Redesigning a minibinder against a PadR family transcriptional regulator

The starting design was a 67-residue minibinder that laid two helices against a PadR family transcriptional regulator from Clostridiaceae.

Target sequence: MKDGSVRNRQLISKVNITSLVKLFILHFLKEREHYGNEIIDRIEICLNYSWRPSPGLIYPLLRNMEENLLIEGWWEEPDKKTKRIYRITDDGLRHYEKIKALYKPLLDESLNIINNTLKEIYKN

Starting binder sequence: NKKKKIKKKLLRLKKRKLAEIIAEARREFKARGGNSEEETRQFERELQEYAEEQMREFREILDEIFQ

A model of the two together, with the target as the first chain:
């Protein structure tokens, strides 16, 4: 949708939650392999415990990213299927750099709107 | 016509892929253990919502491609 009025109504949240979680997943997996629950924990920590992704949000997203070849997953013990480990692929690395660059100005804009609101209304 | 048949096949394949995604997400959720009945109900609700949203978005993409 390219309707300018709809765009203006959503000025504060330019990057949706799914996109932000995807960015964090690739960010952490660029560093090293992770279990799914580790990714959840690290996102919560990075956000200073303000928000924690639910299992129903993150597990299907992880699997979807696998299907799109952005990450690889495997069971630590294949015959038991108890913990699933994830690793970023070369395609995932390229995608990460693309969305990182794409989202940076959108995140900056959202921050600017919030800061100016606080400055004007709350005299921060 | 031919475009309509292709669109229907793509929707069916997407639905099958979503079923696989949901099954594996369920497996990973259950593997972590310690999930309450309330947490499980919320998880299943979220999976249903995920599937519906994914199908809606995919239909919109197909509509744009085949317009």
């Amino acid at each position: 949708m390219k309707d300018g009025s709809v765009r203006n109504r959503q000025l504060i949240s330019k990057v949706n939650i799914t996109s932000l979680v995807k960015l964090f997943i690739l960010h952490f997996l660029k560093e090293r392999e992770h279990y799914g629950n580790e990714i959840i924990d690290r996102i919560e920590i990075c956000l200073n415990y303000s928000w924690r992704p639910s299992p129903g949000l993150i597990y299907p997203l992880l699997r979807n990213m696998e299907e799109n070849l952005l990450i690889e997953g495997w069971w630590e013990e294949p015959d038991k299927k108890t913990k699933r480990i994830y690793r970023i692929t070369d395609d995932g690395l390229r995608h990460y750099e693309k969305i990182k660059a794409l989202y940076k100005p959108l995140l900056d804009e959202s921050l600017n709107i919030i800061n100016n609101t606080l400055k004007e209304i709350y005299k921060n | 016509n031919k475009k309509k048949k292709i669109k229907k096949k793509l929707l069916r394949l997407k639905k099958r892929k979503l079923a696989e995604i949901i099954a594996e997400a369920r497996r990973e959720f259950k593997a972590r253990g310690g999930n309450s009945e309330e947490e499980t109900r919320q998880f299943e609700r979220e999976l249903q919502e995920y599937a519906e949203e994914q199908m809606r978005e995919f239909r919109e993409i197909l509509d744009e491609i085949f317009q």

The binder's first helix ran across the target helix bearing Tyr59, Pro60 and Arg63 and reached the strand residues Trp75, Arg84 and Tyr86. Its second helix lay over the target's Ser54, Pro55, Gly56 and Pro60. All structures and binding outcomes here are computed, and none was tested experimentally. Each round made substitutions in the best design so far, called the template, and was judged against it.

Round 1. E28N and R32Y changed the binder's first helix. Glu28 had rested against the target's Tyr59, Arg84 and Tyr86 and hydrogen-bonded to Tyr86, while Arg32 only grazed Pro55 and Tyr59. Predicted affinity decreased sharply, and the variant could not be placed reliably on the target. The shorter asparagine may have fallen short of Tyr86, though either substitution could have been responsible.

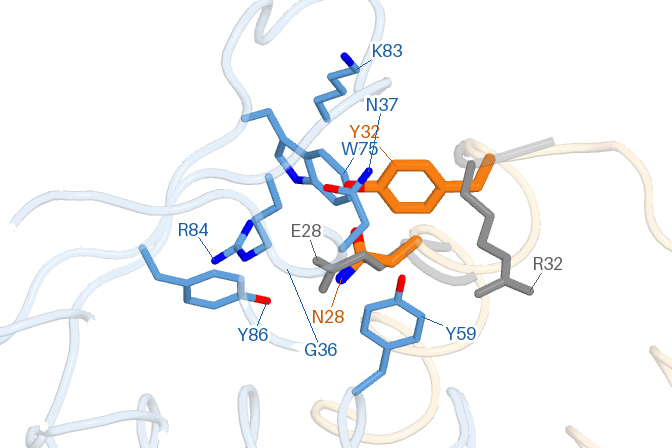
E28N and R32Y overlaid on the template's pose near the target's Tyr59, Arg84 and Tyr86, with old side chains gray, new ones orange and target residues blue. Throughout, dashed lines are the polar contacts of just the one model drawn; the discussion ignores those that don't recur across predictions.

Round 2. E28Y came with E46M, which replaced a second-helix glutamate hydrogen-bonded to the target's Ser54 and the backbone of Gly56. The pair was predicted to be strongly deleterious. No dependable binding mode emerged, perhaps because both helices had given up a hydrogen-bonding carboxylate at once.

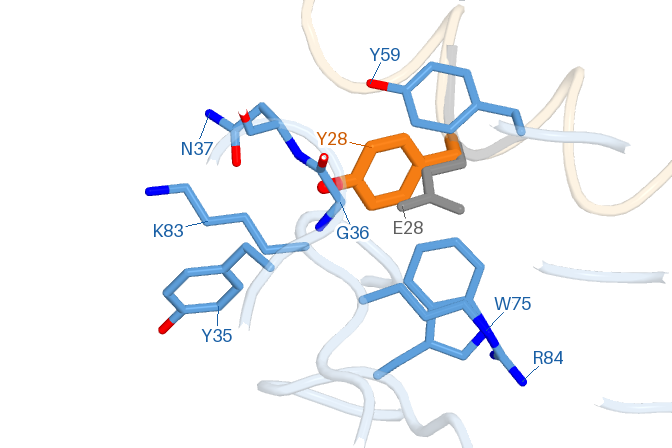
E28Y overlaid on the template's pose, near the target's Tyr59, Trp75 and Arg84.

Round 3. A25Y enlarged a small first-helix side chain that sat against the target's Tyr59 and Pro60. It was expected to hurt badly, and the binder's position became uncertain. The helices approached closely here, and there was probably no room for a long, rigid aromatic group.

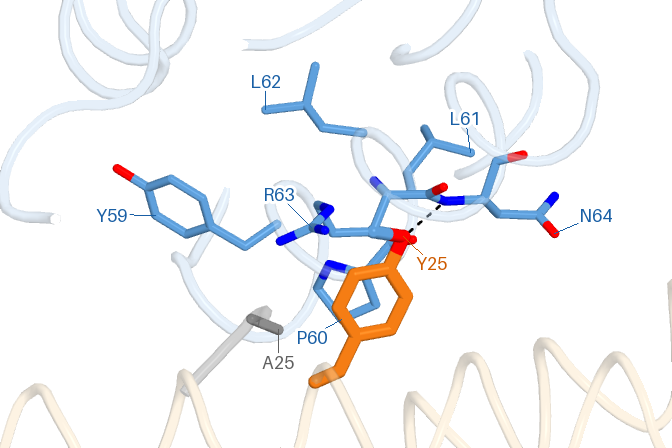
A25Y beside the target's Tyr59, Pro60 and Arg63.

Round 4. E28I alone exchanged the glutamate lying against the target's Tyr59, Arg84 and Tyr86 for a branched hydrocarbon. Predicted affinity fell steeply, leaving no credible complex. Isoleucine can neither hydrogen-bond to Tyr86 nor complement a nearby arginine, which suggested that this site needed more than nonpolar contact.

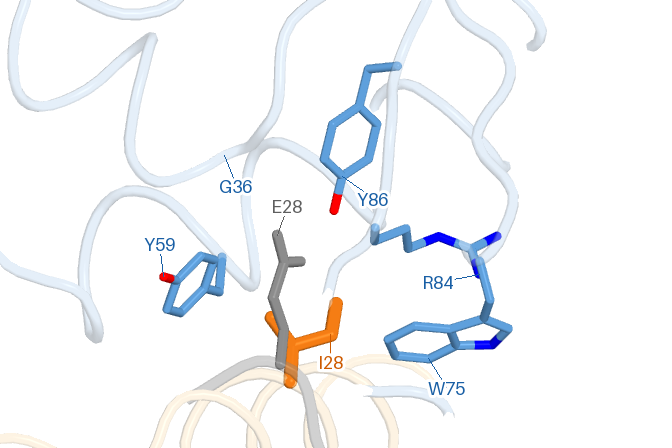
E28I among the target's Tyr59, Arg84 and Tyr86.

Round 5. E28F and R32V put hydrophobic residues in place of the binder's partner for the target's Tyr86 and the arginine that brushed Pro55 and Tyr59. Together they were predicted to be highly deleterious, with no well-defined docking. An aromatic ring apparently could not stand in for the carboxylate, although the valine's share was unknown.

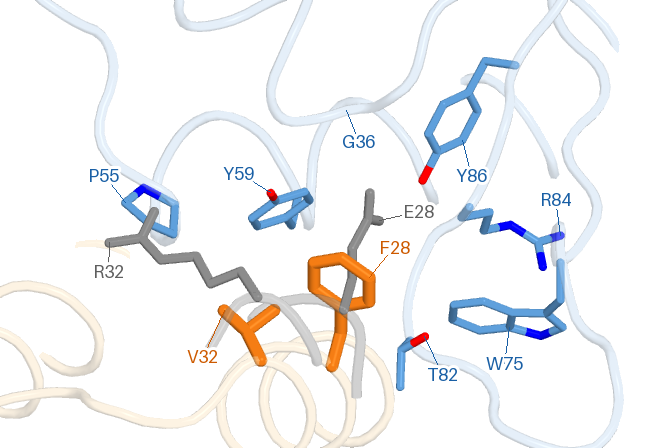
E28F and R32V near the target's Pro55, Tyr59 and Tyr86.

Round 6. E28G removed the side chain that reached the target's Tyr59, Arg84 and Tyr86. This was expected to hurt severely, and the binder again found no settled position. Since glycine cannot crowd anything, the likely cause was the loss of the glutamate's own interactions, perhaps compounded by a less stable helix.

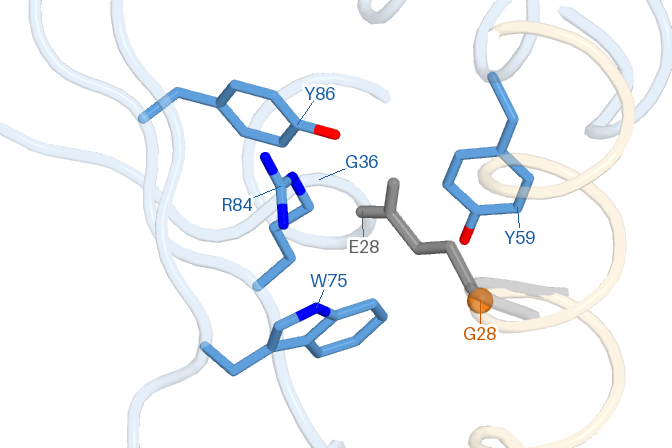
E28G overlaid on the template's pose, near the target's Tyr59, Arg84 and Tyr86.

Round 7. E28S was combined with F29I, at the neighboring binder residue whose ring lay against the target's Pro55 and Tyr59. Predicted affinity decreased greatly, and the modelled complex was too uncertain to interpret. Shortening both side chains plausibly stripped away much of the surface around Tyr59.

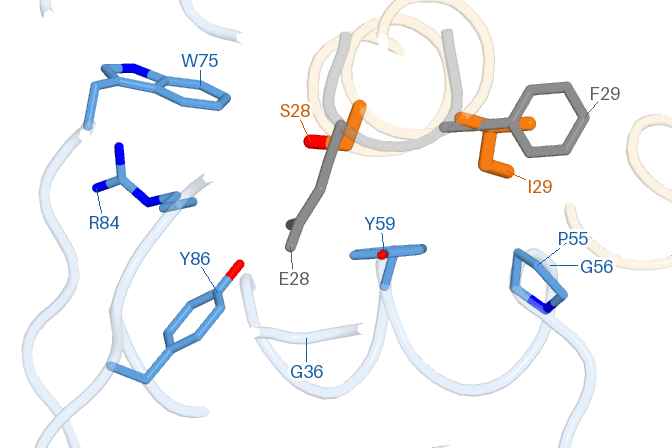
E28S and F29I facing the target's Pro55, Tyr59 and Tyr86.

Round 8. R27L replaced a first-helix arginine that leaned on the target's Trp75 and Lys81, close to the lysine's positive charge. The substitution was predicted to be beneficial, and the variant became the template. Leucine kept the contact with Trp75, so the gain probably came from removing charge repulsion while retaining a nonpolar surface for the indole.

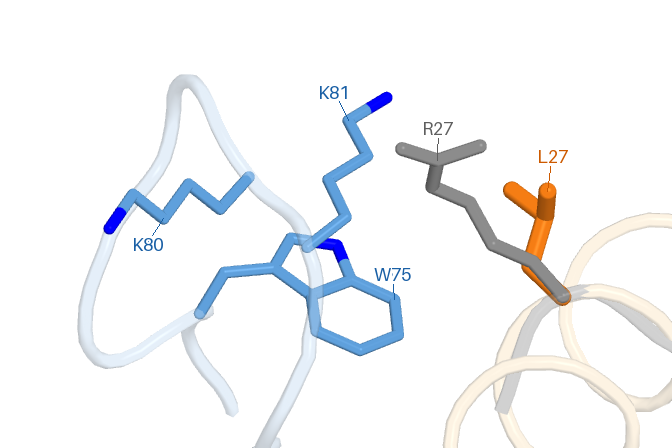
R27L beside the target's Trp75, Lys80 and Lys81.

Round 9. E28S was tried alone on the new template, where Glu28 still met the target's Tyr59 and Arg84 and hydrogen-bonded to Tyr86. Predicted affinity decreased. Serine touched Tyr59 and made a hydrogen bond to the target's Arg63, but lost Arg84 and Tyr86. A short polar group seemed only a partial replacement for a carboxylate that reached the strands.

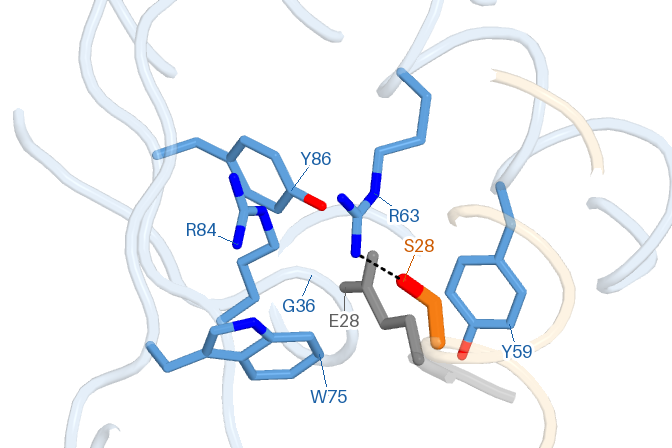
E28S with the target's Tyr59, Arg63, Arg84 and Tyr86.

Round 10. K17R and R32L altered opposite ends of the first helix's binding face. Lys17 had formed a salt bridge with the target's Glu67, and Arg32 had skimmed Asn37, Pro55 and Tyr59. The combination was expected to hurt considerably. Leucine settled against Asn37 and Tyr59, but Arg17 hardly reached Glu67. The lost salt bridge may have mattered, as may a nonpolar group beside Asn37.

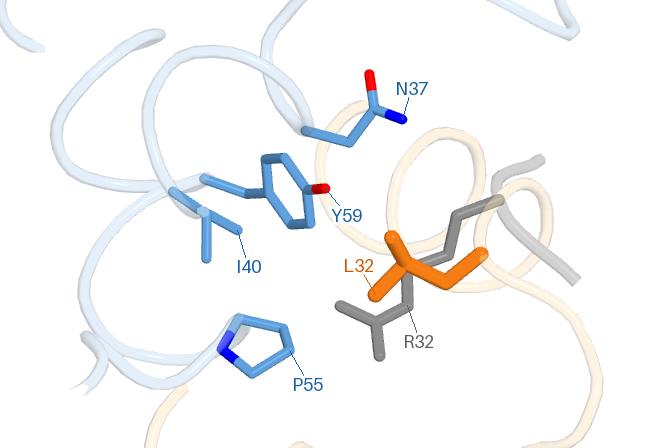
R32L near the target's Asn37, Pro55 and Tyr59.

Round 11. L27Y, E28L and F43M came together. Binder Leu27 had touched the target's Trp75, Glu28 had bonded to Tyr86, and Phe43 had covered Pro55 and Gly56. The set was predicted to be very deleterious and gave no trustworthy arrangement of the chains. Judging from earlier rounds, losing Glu28 could have been enough, so little could be inferred about the other substitutions.

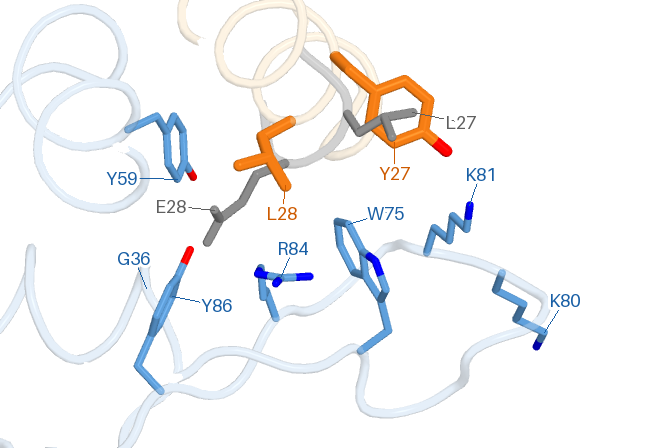
L27Y and E28L near the target's Trp75, Lys81 and Tyr86.

Round 12. R32K kept the positive charge of a binder residue in glancing contact with the target's Asn37, Pro55 and Tyr59. It was predicted to be neutral, and the template was retained. Lysine merely brushed Tyr59, suggesting that neither basic side chain contributed much here.

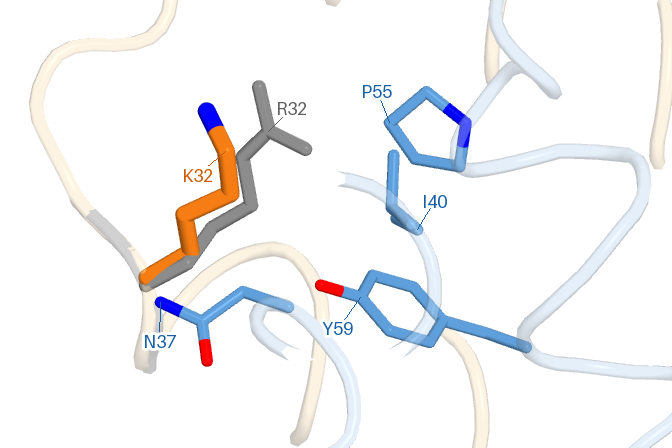
R32K near the target's Asn37, Pro55 and Tyr59.

Round 13. R32D, G34H and Y50W changed the loosely engaged arginine, a loop glycine with no consistent target contact, and a second-helix tyrosine resting on the target's Pro60. Predicted affinity increased, and all three were carried forward. Asp32 contacted the target's Tyr35 and hydrogen-bonded to Tyr59 and the Asn37 backbone. His34 lay against Pro55 and Tyr59, bonding to Asn37 and Tyr59. Trp50 spanned Pro60 and Asn64, and the binder's Phe43 now also met Tyr59. The new polar network and the broader ring were both plausible contributors, but their effects could not be separated.

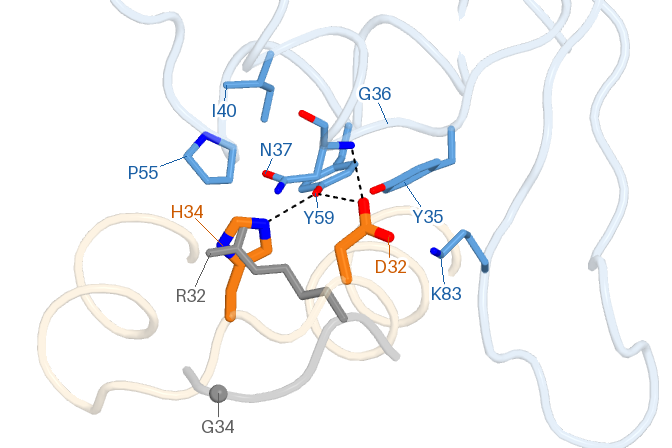
R32D and G34H around the target's Tyr35, Asn37, Pro55 and Tyr59.

Round 14. I21Y and E24V replaced first-helix residues that had, respectively, touched the target's Pro60 and formed a salt bridge with Arg63. They were expected to hurt. Tyr21 lay against the target's Arg63 and hydrogen-bonded to Glu67, while Val24 touched Arg63 and Arg84. However, binder Lys17 lost its salt bridge to Glu67, and Ala25 lost contact with Tyr59. The new interactions apparently did not make up for the lost charge pairing.

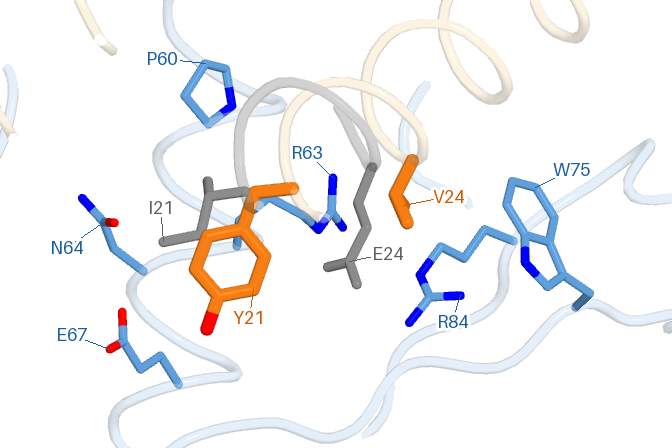
I21Y and E24V near the target's Pro60, Arg63, Glu67 and Arg84.

Round 15. F29Y and F43L changed the binder's phenylalanines over the target's Pro55 and Tyr59, with Phe43 also covering Gly56. Predicted affinity dropped markedly. Tyr29 kept the same partners, but Leu43 retained only Pro55. The binder's His34 also lost its hold on Tyr59, and Trp50 left Asn64. The smaller leucine, the added hydroxyl or both may have disturbed a closely fitted aromatic cluster.

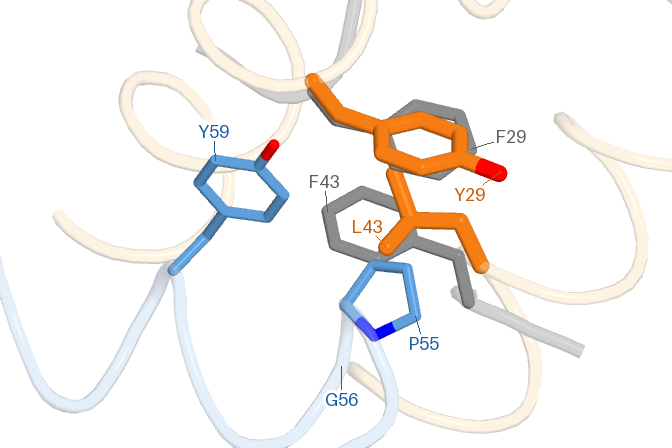
F29Y and F43L over the target's Pro55, Gly56 and Tyr59.

Round 16. A25I and A31G enlarged the binder alanine against the target's Tyr59 and Pro60 and trimmed another that now touched Trp75. The pair was expected to help, and this variant became the template. Ile25 extended its contacts to Arg63, while Gly31 only skirted the target's Thr82 and Lys83. Binder Lys14 gained a salt bridge to Glu67, Glu24 reached Trp75, and Leu27 shifted from Trp75 to Lys81, while Lys17 and Asp32 lost some packing. Isoleucine may have filled a space too tight for tyrosine, though the glycine could also have helped the helix settle.

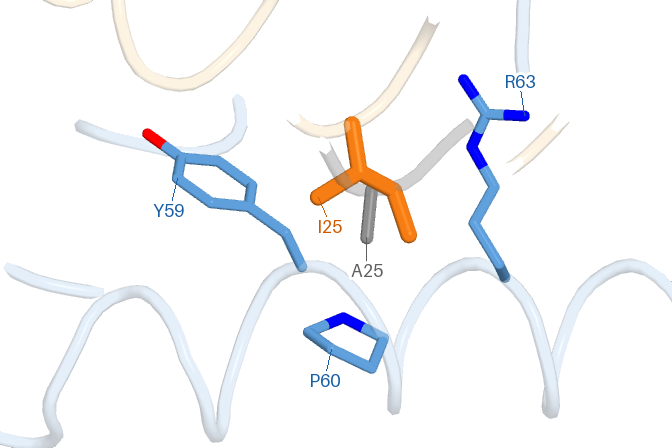
A25I against the target's Tyr59, Pro60 and Arg63.

Round 17. E24M, L27V and L47F were made together. Binder Glu24 had touched the target's Trp75 and formed salt bridges with Arg63 and Lys81, Leu27 had met Lys81, and Leu47 had grazed Pro60. The result was predicted to be strongly deleterious. Met24 still touched Arg63 and Trp75, Val27 contacted Trp75 and Lys81, and Phe47 pressed against Pro60. Yet the salt bridges from position 24 were gone, as were the binder's Lys14 link to Glu67 and Trp50 contact with Asn64. Extra nonpolar contact seemed a poor trade for these.

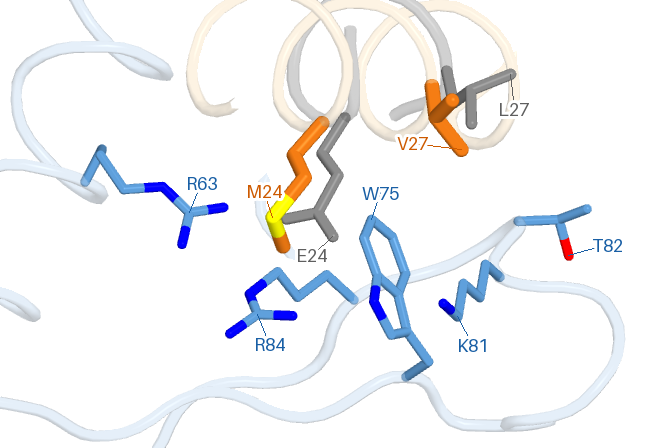
E24M and L27V near the target's Arg63, Trp75 and Lys81.

Round 18. E24W, E28Y and G31Q replaced the binder glutamate paired with the target's Arg63 and Lys81, the glutamate bonded to Tyr86, and the glycine near Thr82 and Lys83. Predicted affinity decreased drastically, and no convincing bound structure was obtained. Bulky aromatics in place of both acids probably crowded this basic surface and left its charges unmatched.

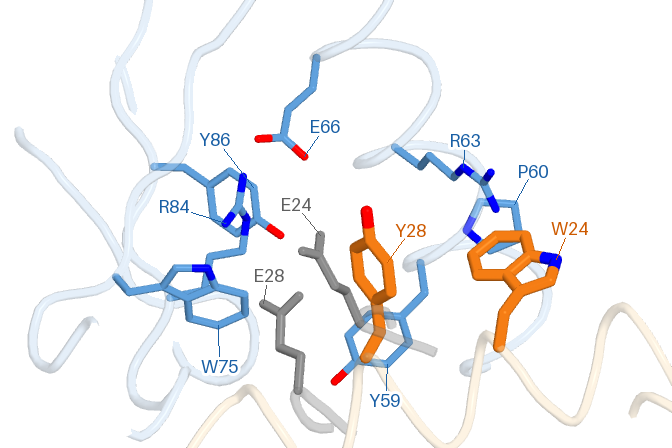
E24W and E28Y near the target's Arg63, Trp75, Arg84 and Tyr86.

Round 19. E24S, E39F and E46V removed the binder acids that, respectively, bridged to the target's Arg63 and Lys81, brushed Pro55, and hydrogen-bonded to Ser54. They were expected to hurt substantially. Ser24 hydrogen-bonded to Arg63, Phe39 found no stable partner, and Val46 touched Gly56 without bonding to Ser54. Binder Glu28 gained a salt bridge to Arg63, but Lys14 lost Glu67 and Asp32 lost packing against Tyr59. The missing polar interactions were a likely cause, though no single substitution could be blamed.

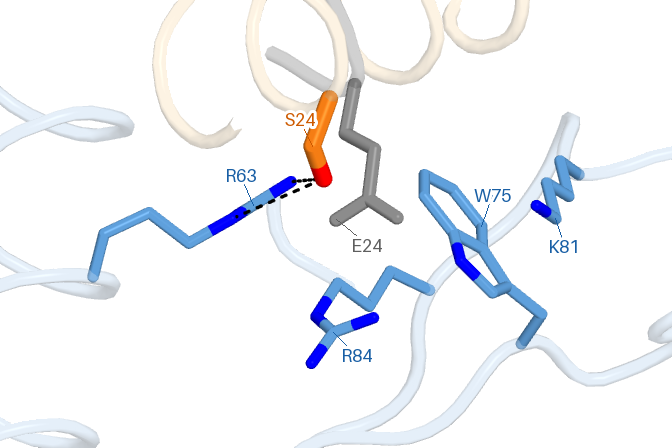
E24S near the target's Arg63, Trp75 and Lys81.

The best design overall came from round 16 and carried A25I, R27L, A31G, R32D, G34H and Y50W. Its interface was modelled with confidence, and its predicted affinity was far higher than that of the starting design.

Final binder sequence: NKKKKIKKKLLRLKKRKLAEIIAEIRLEFKGDGHNSEEETRQFERELQEWAEEQMREFREILDEIFQ

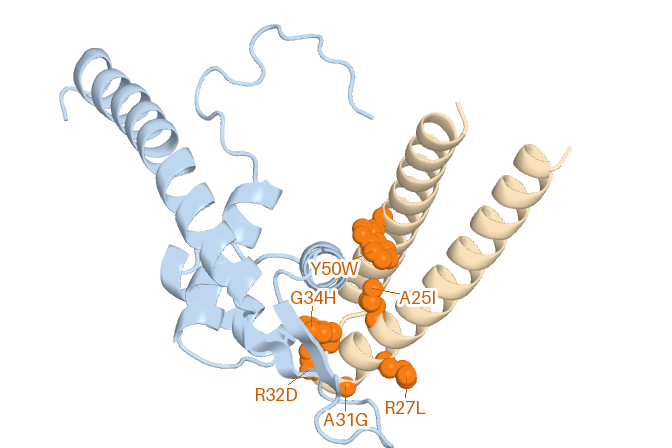
The final complex, with the target pale blue, the binder pale orange and side chains that differ from the start shown as orange spheres.

For this target, the predictions favored a fitted nonpolar core bordered by acidic side chains. The clearest preference was for glutamate at binder position 28, reaching the target's Tyr59, Trp75, Arg84 and Tyr86. Every variant lacking it fared worse, including the single substitutions. Glu24, facing the target's Arg63 and Lys81, and Glu46, bonded to Ser54, also appeared worth keeping, though they were only changed in combinations.

Over the target's Pro55, Gly56, Tyr59 and Pro60, the favored design placed a medium aliphatic side chain at binder position 25, phenylalanines at 29 and 43, and tryptophan at 50. Asp32 and His34 supplied hydrogen bonds around the target's Asn37 and Tyr59, and a first-helix lysine paired with Glu67. Position 27 did better with leucine than with arginine. The predictions argued against positive charge beside the target's Lys81, a large aromatic at binder position 25, and trading the interface carboxylates for hydrophobic bulk.